The target was Darcynin 1 from Pseudomonadota, possibly a single domain of it: MSQRHTFFMMLRSAADWLKLGRAERQRFLAEQVRPVFARYPAVTMRFYDAEAFSGRCTDIAVFETTDLKAYTFLIDGLRDTPFFSHPYFEVLDIVPAVEEGYVAYDRAHGVSADGAGGD

The starting design was a 73-residue minibinder: MMTREELLEGIAALYPEIREYLLSSDADSPEAWAAFFGAQKVVFTGGKGFSVEFLRRVYERAKRVRDAMRAAQ

Co-folded model of the target and the binder:
């Protein structure tokens, strides 16, 4: 299975994160968080500000990889930083997903482009 | 009948076992990865926002995977 896996992590910023000044937040991210991501380049992450749109979460982190073991190591590394251990962010949910999983299913079962169904 | 607290404790105990199995050299099992993702979600959230029924399904799948990997040893 060479599928790309996507993890939608819903986050709520903790009170202690909100108390940090901008320079303190930037220093923390540069010194303690970015090095963890640098160790596992097989995993990309995009961080979205969701507070204006969601009553459920303040932020969404989207992780993508074809290397699930690298994902587990990245998550272990992040748990060891104050990002999760203090915490500065509370994890509300993690939704694992596979991009267009039906395409892989169709390929495995011989579904053709001319509309013939496959099981 | 397991309570919510017992299910959370059970899932927390099973999560590291399944993770260790998946990190072994030959663990390439979709069922084990599914058990891992369900358990990871529960552990990281503390089970918040999930029904007892959902927690029970996560626990049962994780336990089935753990039992299967022990039987293969």
């Amino acid at each position: 299975m060479s599928q790309r896996h996507t993890f939608f992590m819903m986050l709520r910023s903790a009170a202690d994160w909100l108390k940090l000044g901008r320079a303190e937040r930037q220093r923390f991210l540069a010194e303690q968080v970015r090095p963890v991501f640098a160790r596992y380049p097989a995993v990309t992450m995009r961080f979205y500000d969701a507070e204006a749109f969601s009553g459920r979460c303040t932020d969404i982190a989207v992780f993508e990889t074809t290397d699930l073991k690298a994902y587990t190591f990245l998550i272990d590394g992040l748990r060891d930083t104050p990002f999760f251990s203090h915490p500065y962010f509370e994890v509300l949910d993690i939704v694992p997903a596979v991009e267009e999983g039906y395409v892989a299913y169709d390929r495995a079962h011989g579904v053709s482009a001319d509309g013939a169904g496959g099981d | 009948m397991m309570t919510r607290e017992e299910l959370l404790e059970g899932i927390a105990a099973l999560y590291p076992e399944i993770r260790e199995y998946l990190l072994s050299s030959d663990a390439d099992s979709p069922e084990a990865w599914a058990a891992f993702f369900g358990a990871q979600k529960v552990v990281f959230t503390g089970g918040k926002g999930f029904s007892v029924e959902f927690l029970r399904r996560v626990y049962e799948r994780a336990k089935r995977v753990r039992d299967a990997m022990r039987a293969a040893q």

The site combined a helical face of the target (Leu68, Lys69, Tyr71, Thr72, Phe73, Ile75, Asp76, Arg79, Phe84) with strand residues Phe7 and Val91 to Pro96. From the binder's first helix, Arg19 formed a salt bridge with target Asp76, and Leu23 lay against Lys69 and Phe73. Its second helix presented Trp33, Phe36, Phe37, Gln40, Lys41, Phe44 and Thr45, and the following loop added Lys48 and Phe50.

All structures and binding effects here were computed, and none was tested experimentally. Each step made replacements in the binder and was compared with the parent sequence, the best design up to that point.

The first step, p.Leu23Phe + p.Ser25Lys + p.Phe37Tyr, ranked lower, and the model could not place the binder reliably. Phe37 had rested on target Phe7, Leu68 and Pro96, a nonpolar patch that may not suit a hydroxyl. Added bulk at 23 or a positive charge near target Lys69 could equally have been responsible.

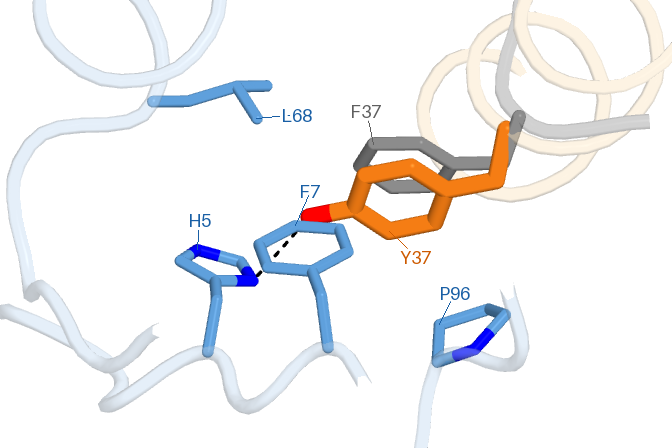
Replacement p.Phe37Tyr beside target His5, Phe7, Leu68 and Pro96, with the old side chain gray, the new one orange and target residues blue. The close-ups each come from a single predicted structure, whose polar contacts are dashed; some don't hold up in repeat predictions, and the text doesn't count them.

With p.Leu23Glu + p.Val43Gln + p.Phe44Pro, the design became a far poorer predicted binder, with no dependable placement. Phe44 had occupied a pocket formed by target Ile75, Arg79, Phe84, Val91 and Ile94. Proline would fill little of it and could distort the second helix, although its effect was not isolated.

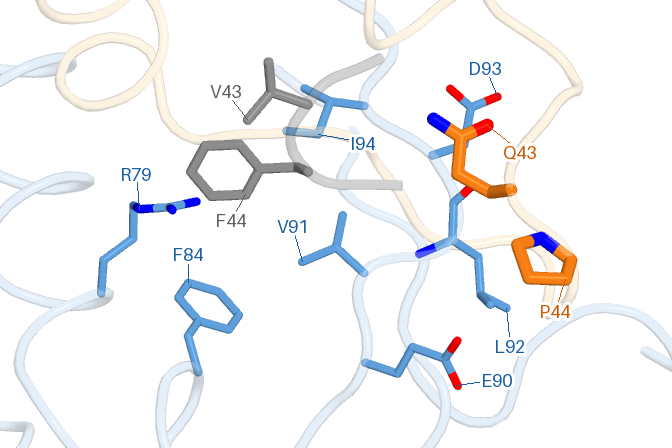
Replacements p.Phe44Pro + p.Val43Gln, overlaid on the parent pose, near target Arg79, Phe84, Val91 and Ile94.

The combination p.Leu23Tyr + p.Phe37Leu + p.Gln40Asn ranked much lower, and its docking was uncertain. Gln40 had hydrogen-bonded to target Tyr71, which the shorter asparagine might not reach. The nonpolar contacts at 23 and 37 changed shape at the same time.

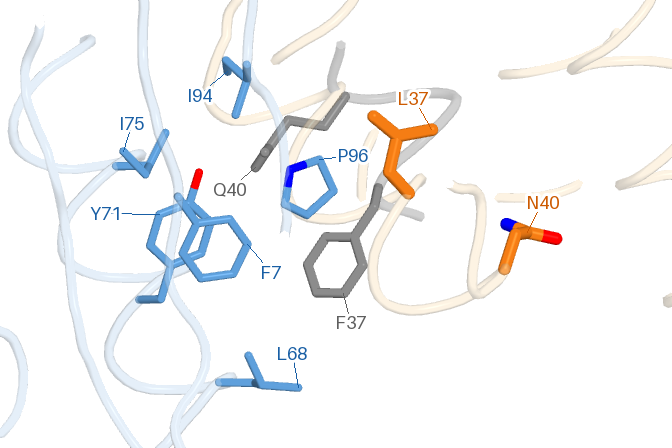
Replacements p.Gln40Asn + p.Phe37Leu, overlaid on the parent pose, near target Phe7, Leu68, Tyr71 and Ile94.

Next, p.Leu23Lys + p.Pro30Leu + p.Lys41Gly was inferior by the score and gave no trustworthy complex. Glycine could not keep Lys41's salt bridge to target Asp93, and lysine at 23 may have been repelled by target Lys69. Pro30 had made no lasting contact.

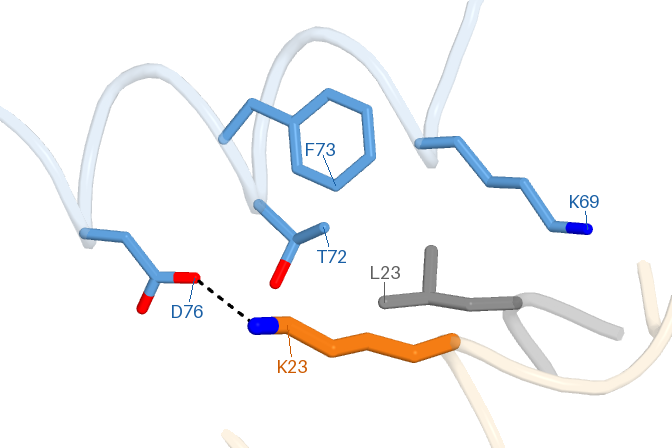
Replacement p.Leu23Lys near target Lys69, Thr72, Phe73 and Asp76.

For p.Arg19Leu + p.Leu23Val + p.Val43Ala, binding was much less likely by the model, which settled on no clear arrangement. Leucine removed the charge that had paired with target Asp76, while valine shortened the side chain facing Lys69 and Phe73. Either could have mattered.

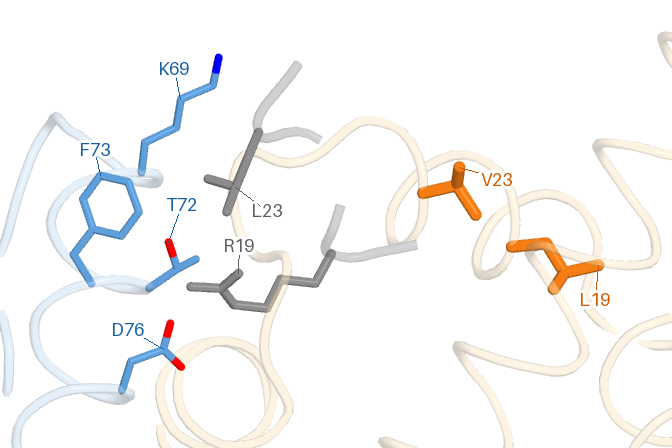
Replacements p.Leu23Val + p.Arg19Leu, overlaid on the parent pose, near target Lys69, Phe73 and Asp76.

The modelled interface deteriorated with p.Trp33Tyr. Tryptophan had spanned target Leu68, Lys69 and Thr72, whereas tyrosine touched only Leu68, suggesting that the broader ring system was useful. Binder Gln40 shifted its packing from Tyr71 and Ile94 to Ile75. New hydrogen bonds, from binder Tyr15 to Asp76 and through the backbone between Ser25 and Lys69, did not compensate.

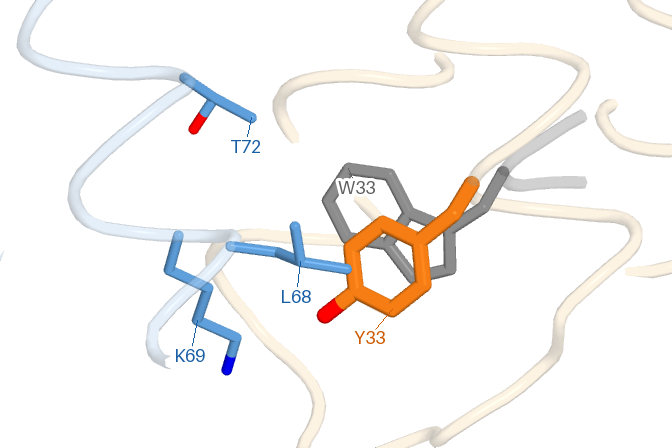
Replacement p.Trp33Tyr beside target Leu68, Lys69 and Thr72.

On its own, p.Lys41His ranked far lower and left the binder's position unresolved. Lysine had paired with target Asp93 while lying against Ile94. Histidine is shorter and mostly neutral, so it probably could not serve both purposes.

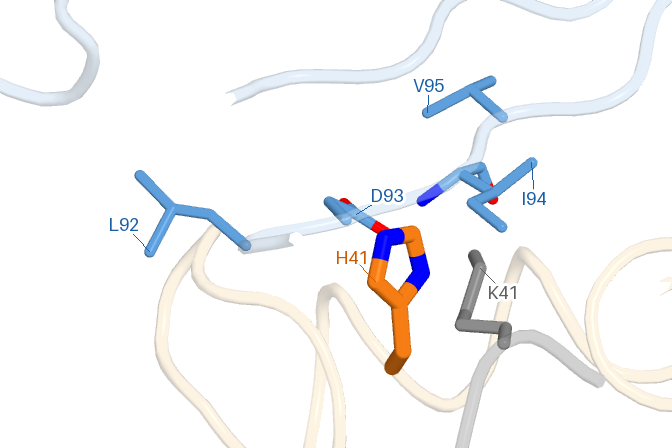
Replacement p.Lys41His, overlaid on the parent pose, near target Asp93 and Ile94.

The replacement p.Leu23Met produced a much poorer predicted binder, without a credible docking. Methionine is also nonpolar, so the surface at target Lys69 and Phe73 may need leucine's particular branched shape. This fitted the earlier variants at 23, though those had carried other changes.

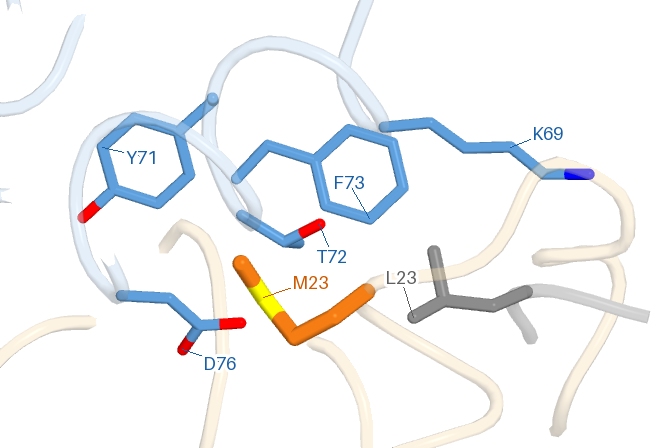
Replacement p.Leu23Met, overlaid on the parent pose, near target Lys69, Thr72 and Phe73.

The step p.Leu22Val was far inferior by the score, with the complex again ill-defined. Leu22 had met target Lys69 only through a backbone hydrogen bond, so side-chain contacts did not explain this. Valine, which is less comfortable in helices, may have disturbed the end of the first helix.

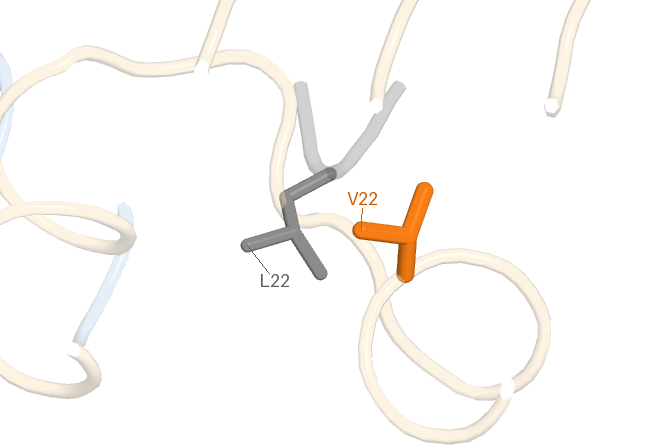
Replacement p.Leu22Val, overlaid on the parent pose, with no target residue close enough to draw.

Combining p.Arg19His + p.Leu22Asn + p.Trp33Gln made binding far less likely by the model, and no reliable geometry emerged. The arginine that had paired with target Asp76 and the ring covering Leu68, Lys69 and Thr72 were both gone, so their contributions could not be separated.

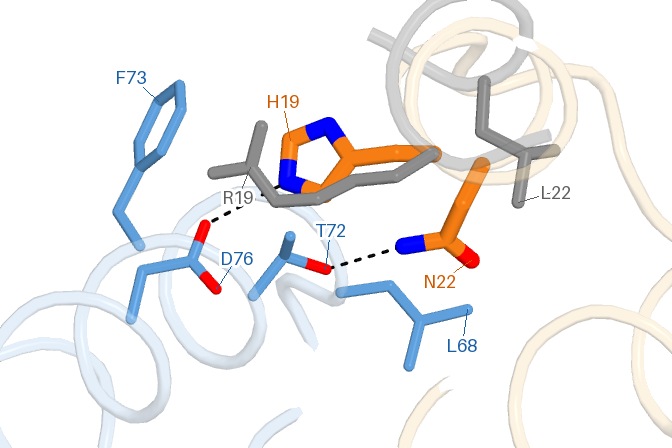
Replacements p.Arg19His + p.Leu22Asn near target Leu68, Thr72, Phe73 and Asp76.

The variant p.Ser25Gln + p.Trp33Glu + p.Thr45Phe ranked much lower and could not be docked with confidence. Glutamate replaced a broad nonpolar surface with a charge, and phenylalanine may have been too large where Thr45 had fitted against target Val91 and Leu92.

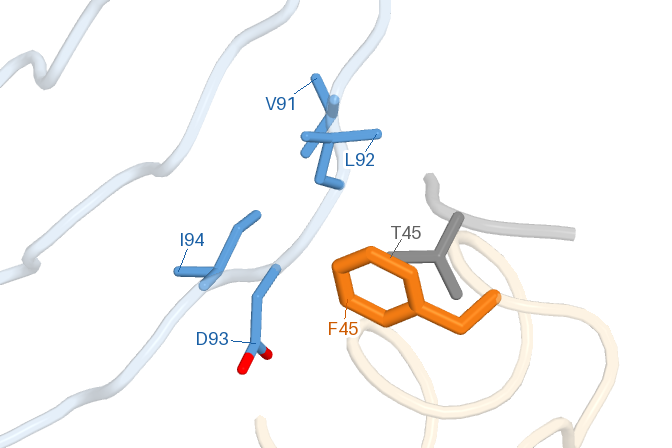
Replacement p.Thr45Phe beside target Val91, Leu92, Asp93 and Ile94.

With p.Phe44Met, the modelled interface improved greatly, and this design became the parent sequence. Methionine touched the same target residues as phenylalanine: Ile75, Arg79, Phe84, Val91 and Ile94. Its flexible chain may have fitted the pocket better than a rigid ring. Elsewhere, binder Leu23 reached Thr72 and Ser25 gained a backbone hydrogen bond with Lys69. The gain came despite losing Gln40's packing against Tyr71 and Ile94 and the salt bridge from Lys48 to target Glu90.

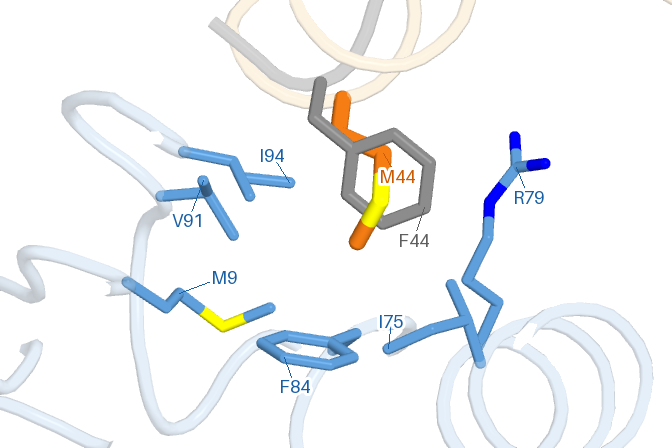
Replacement p.Phe44Met among target Met9, Ile75, Arg79, Phe84, Val91 and Ile94.

Against this parent, p.Phe36Leu + p.Met44Gly + p.Phe50Tyr was a far poorer predicted binder, with an uncertain placement. Glycine would leave the pocket empty and could loosen the helix. However, the contacts of Phe36 with target Thr72 and of Phe50 with Asp93 were also at stake.

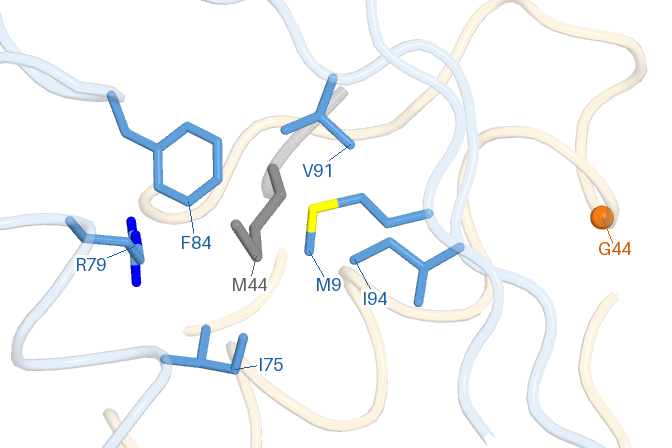
Replacement p.Met44Gly, overlaid on the parent pose, near target Ile75, Arg79, Phe84, Val91 and Ile94.

The charge reversal p.Arg66Asp ranked lower. Neither side chain at this third-helix position made steady contact with the target, and binder Gln40 even regained its contact with Ile94. The contacts offered no explanation; reduced helix stability was one possibility.

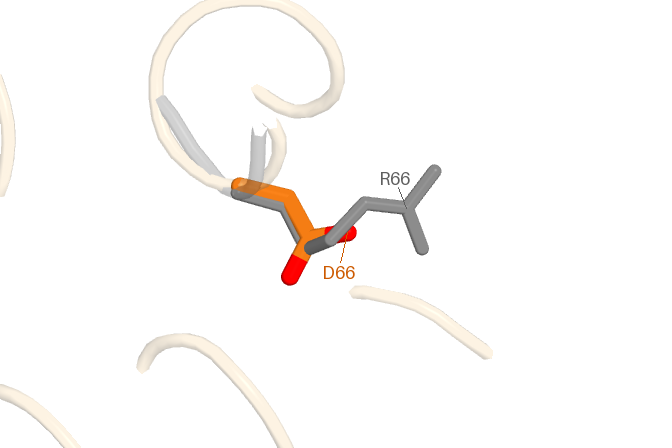
Replacement p.Arg66Asp, with no target residue close enough to draw.

The modelled interface deteriorated sharply with p.Phe37Leu. In this parent, phenylalanine had touched target Phe7, Leu68 and Tyr71, but leucine kept only Phe7. The full aromatic ring appeared necessary to span this patch, which may also partly explain the earlier combination containing this replacement.

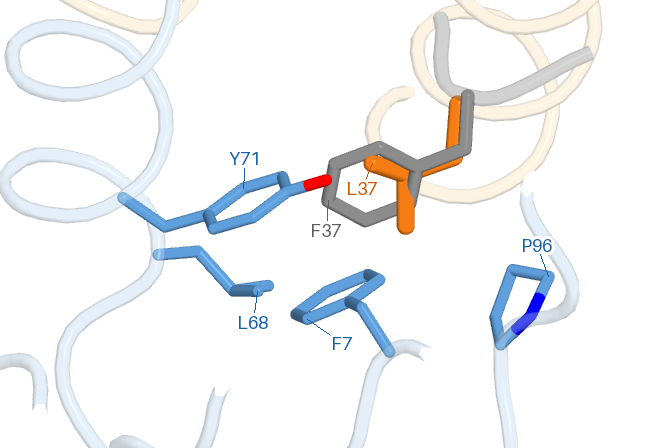
Replacement p.Phe37Leu beside target Phe7, Leu68, Tyr71 and Pro96.

The step p.Ala27Asp + p.Ala32Lys + p.Ala39Leu ranked higher, and all three replacements entered the parent sequence. None of these loop and second-helix positions held a steady target contact before or after. Binder Tyr15 nevertheless gained a hydrogen bond to target Asp76, and Gln40 again lay against Tyr71. The benefit was probably indirect, perhaps through a steadier fold, and could not be assigned to one replacement.

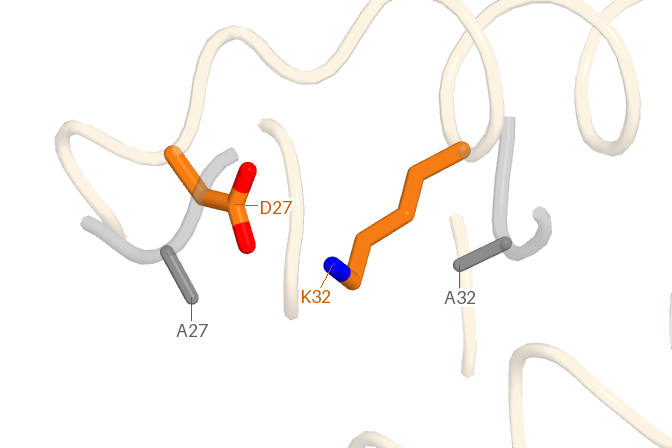
Replacements p.Ala27Asp + p.Ala32Lys, with no target residue close enough to draw.

The ranking was essentially unchanged by p.Val43Ile, which was not carried forward. Both side chains merely grazed target Arg79, so the extra carbon apparently found little to engage at the interface edge.

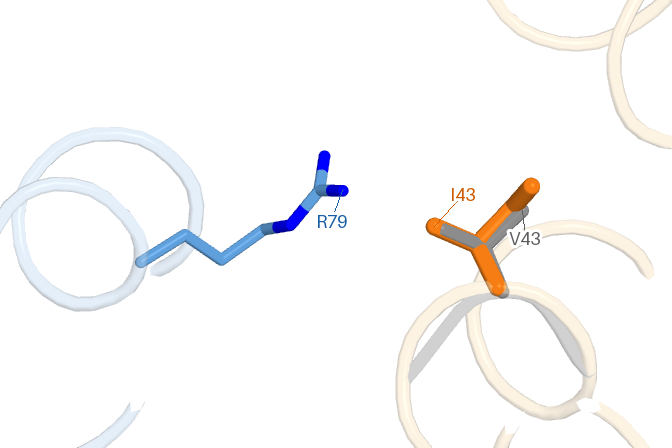
Replacement p.Val43Ile beside target Arg79.

With p.Lys41Ile + p.Met44Asn + p.Phe50Glu, the design was much less likely to bind, by the model. Ile41 touched target Ile94 and Pro96 but lacked lysine's salt bridge to Asp93 and hydrogen bond to the Ile94 backbone. Asn44 hydrogen-bonded to Arg79 and touched Ile94, leaving the rest of the pocket unengaged. Glu50 brought a negative charge near Asp93. Binder Gln40 also lost its hold on Tyr71, and Arg19 its packing against Asp76. Any of these could have contributed.

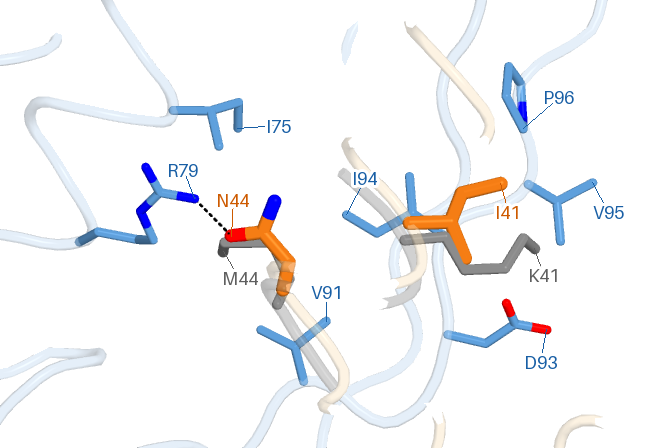
Replacements p.Met44Asn + p.Lys41Ile near target Ile75, Arg79, Val91, Asp93, Ile94 and Pro96.

The replacement p.Arg61Tyr was far inferior by the score and yielded no dependable complex. Arg61, in the third helix, had made no persistent target contact, so the known contacts did not account for the result.

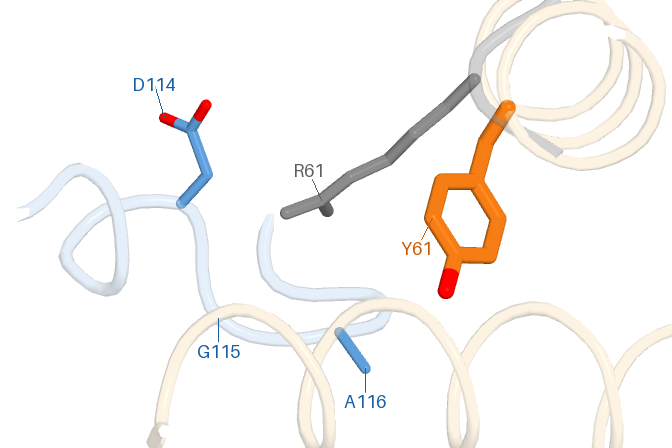
Replacement p.Arg61Tyr, overlaid on the parent pose, near target Asp114, Gly115 and Ala116.

The best design carried p.Ala27Asp + p.Ala32Lys + p.Ala39Leu + p.Phe44Met and ranked far above the start, with a confidently modelled interface: MMTREELLEGIAALYPEIREYLLSSDDDSPEKWAAFFGLQKVVMTGGKGFSVEFLRRVYERAKRVRDAMRAAQ

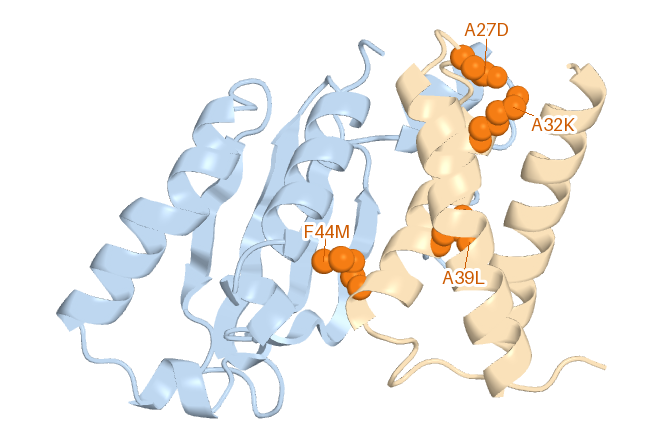
The final complex, with the target pale blue, the binder pale orange and side chains differing from the start as orange spheres.

For this target, the predictions favored a flexible nonpolar side chain, methionine, at binder position 44, in the pocket of Ile75, Arg79, Phe84, Val91 and Ile94. They also favored phenylalanine at 37 across target Phe7, Leu68, Tyr71 and Pro96, tryptophan at 33 over Leu68 and Lys69, leucine at 23 against Lys69, Thr72 and Phe73, and a long, positive lysine at 41 for Asp93.

Other binder contacts were present in the best model but never tested singly: Tyr15 and Arg19 with target Asp76, Gln40 with Tyr71, Phe36 with Thr72, Thr45 with Val91 and Leu92, Phe50 with Asp93, and Arg57 with loop residue Asp119.

The predictions argued against smaller side chains at 33 and 37 and against even conservative replacements at 22 and 23. Less directly, they disfavored proline, glycine or a short polar residue at 44, and negative charge near target Asp93. Positions without steady contacts also deserved care, since replacing binder Arg61 or Arg66 lowered the ranking.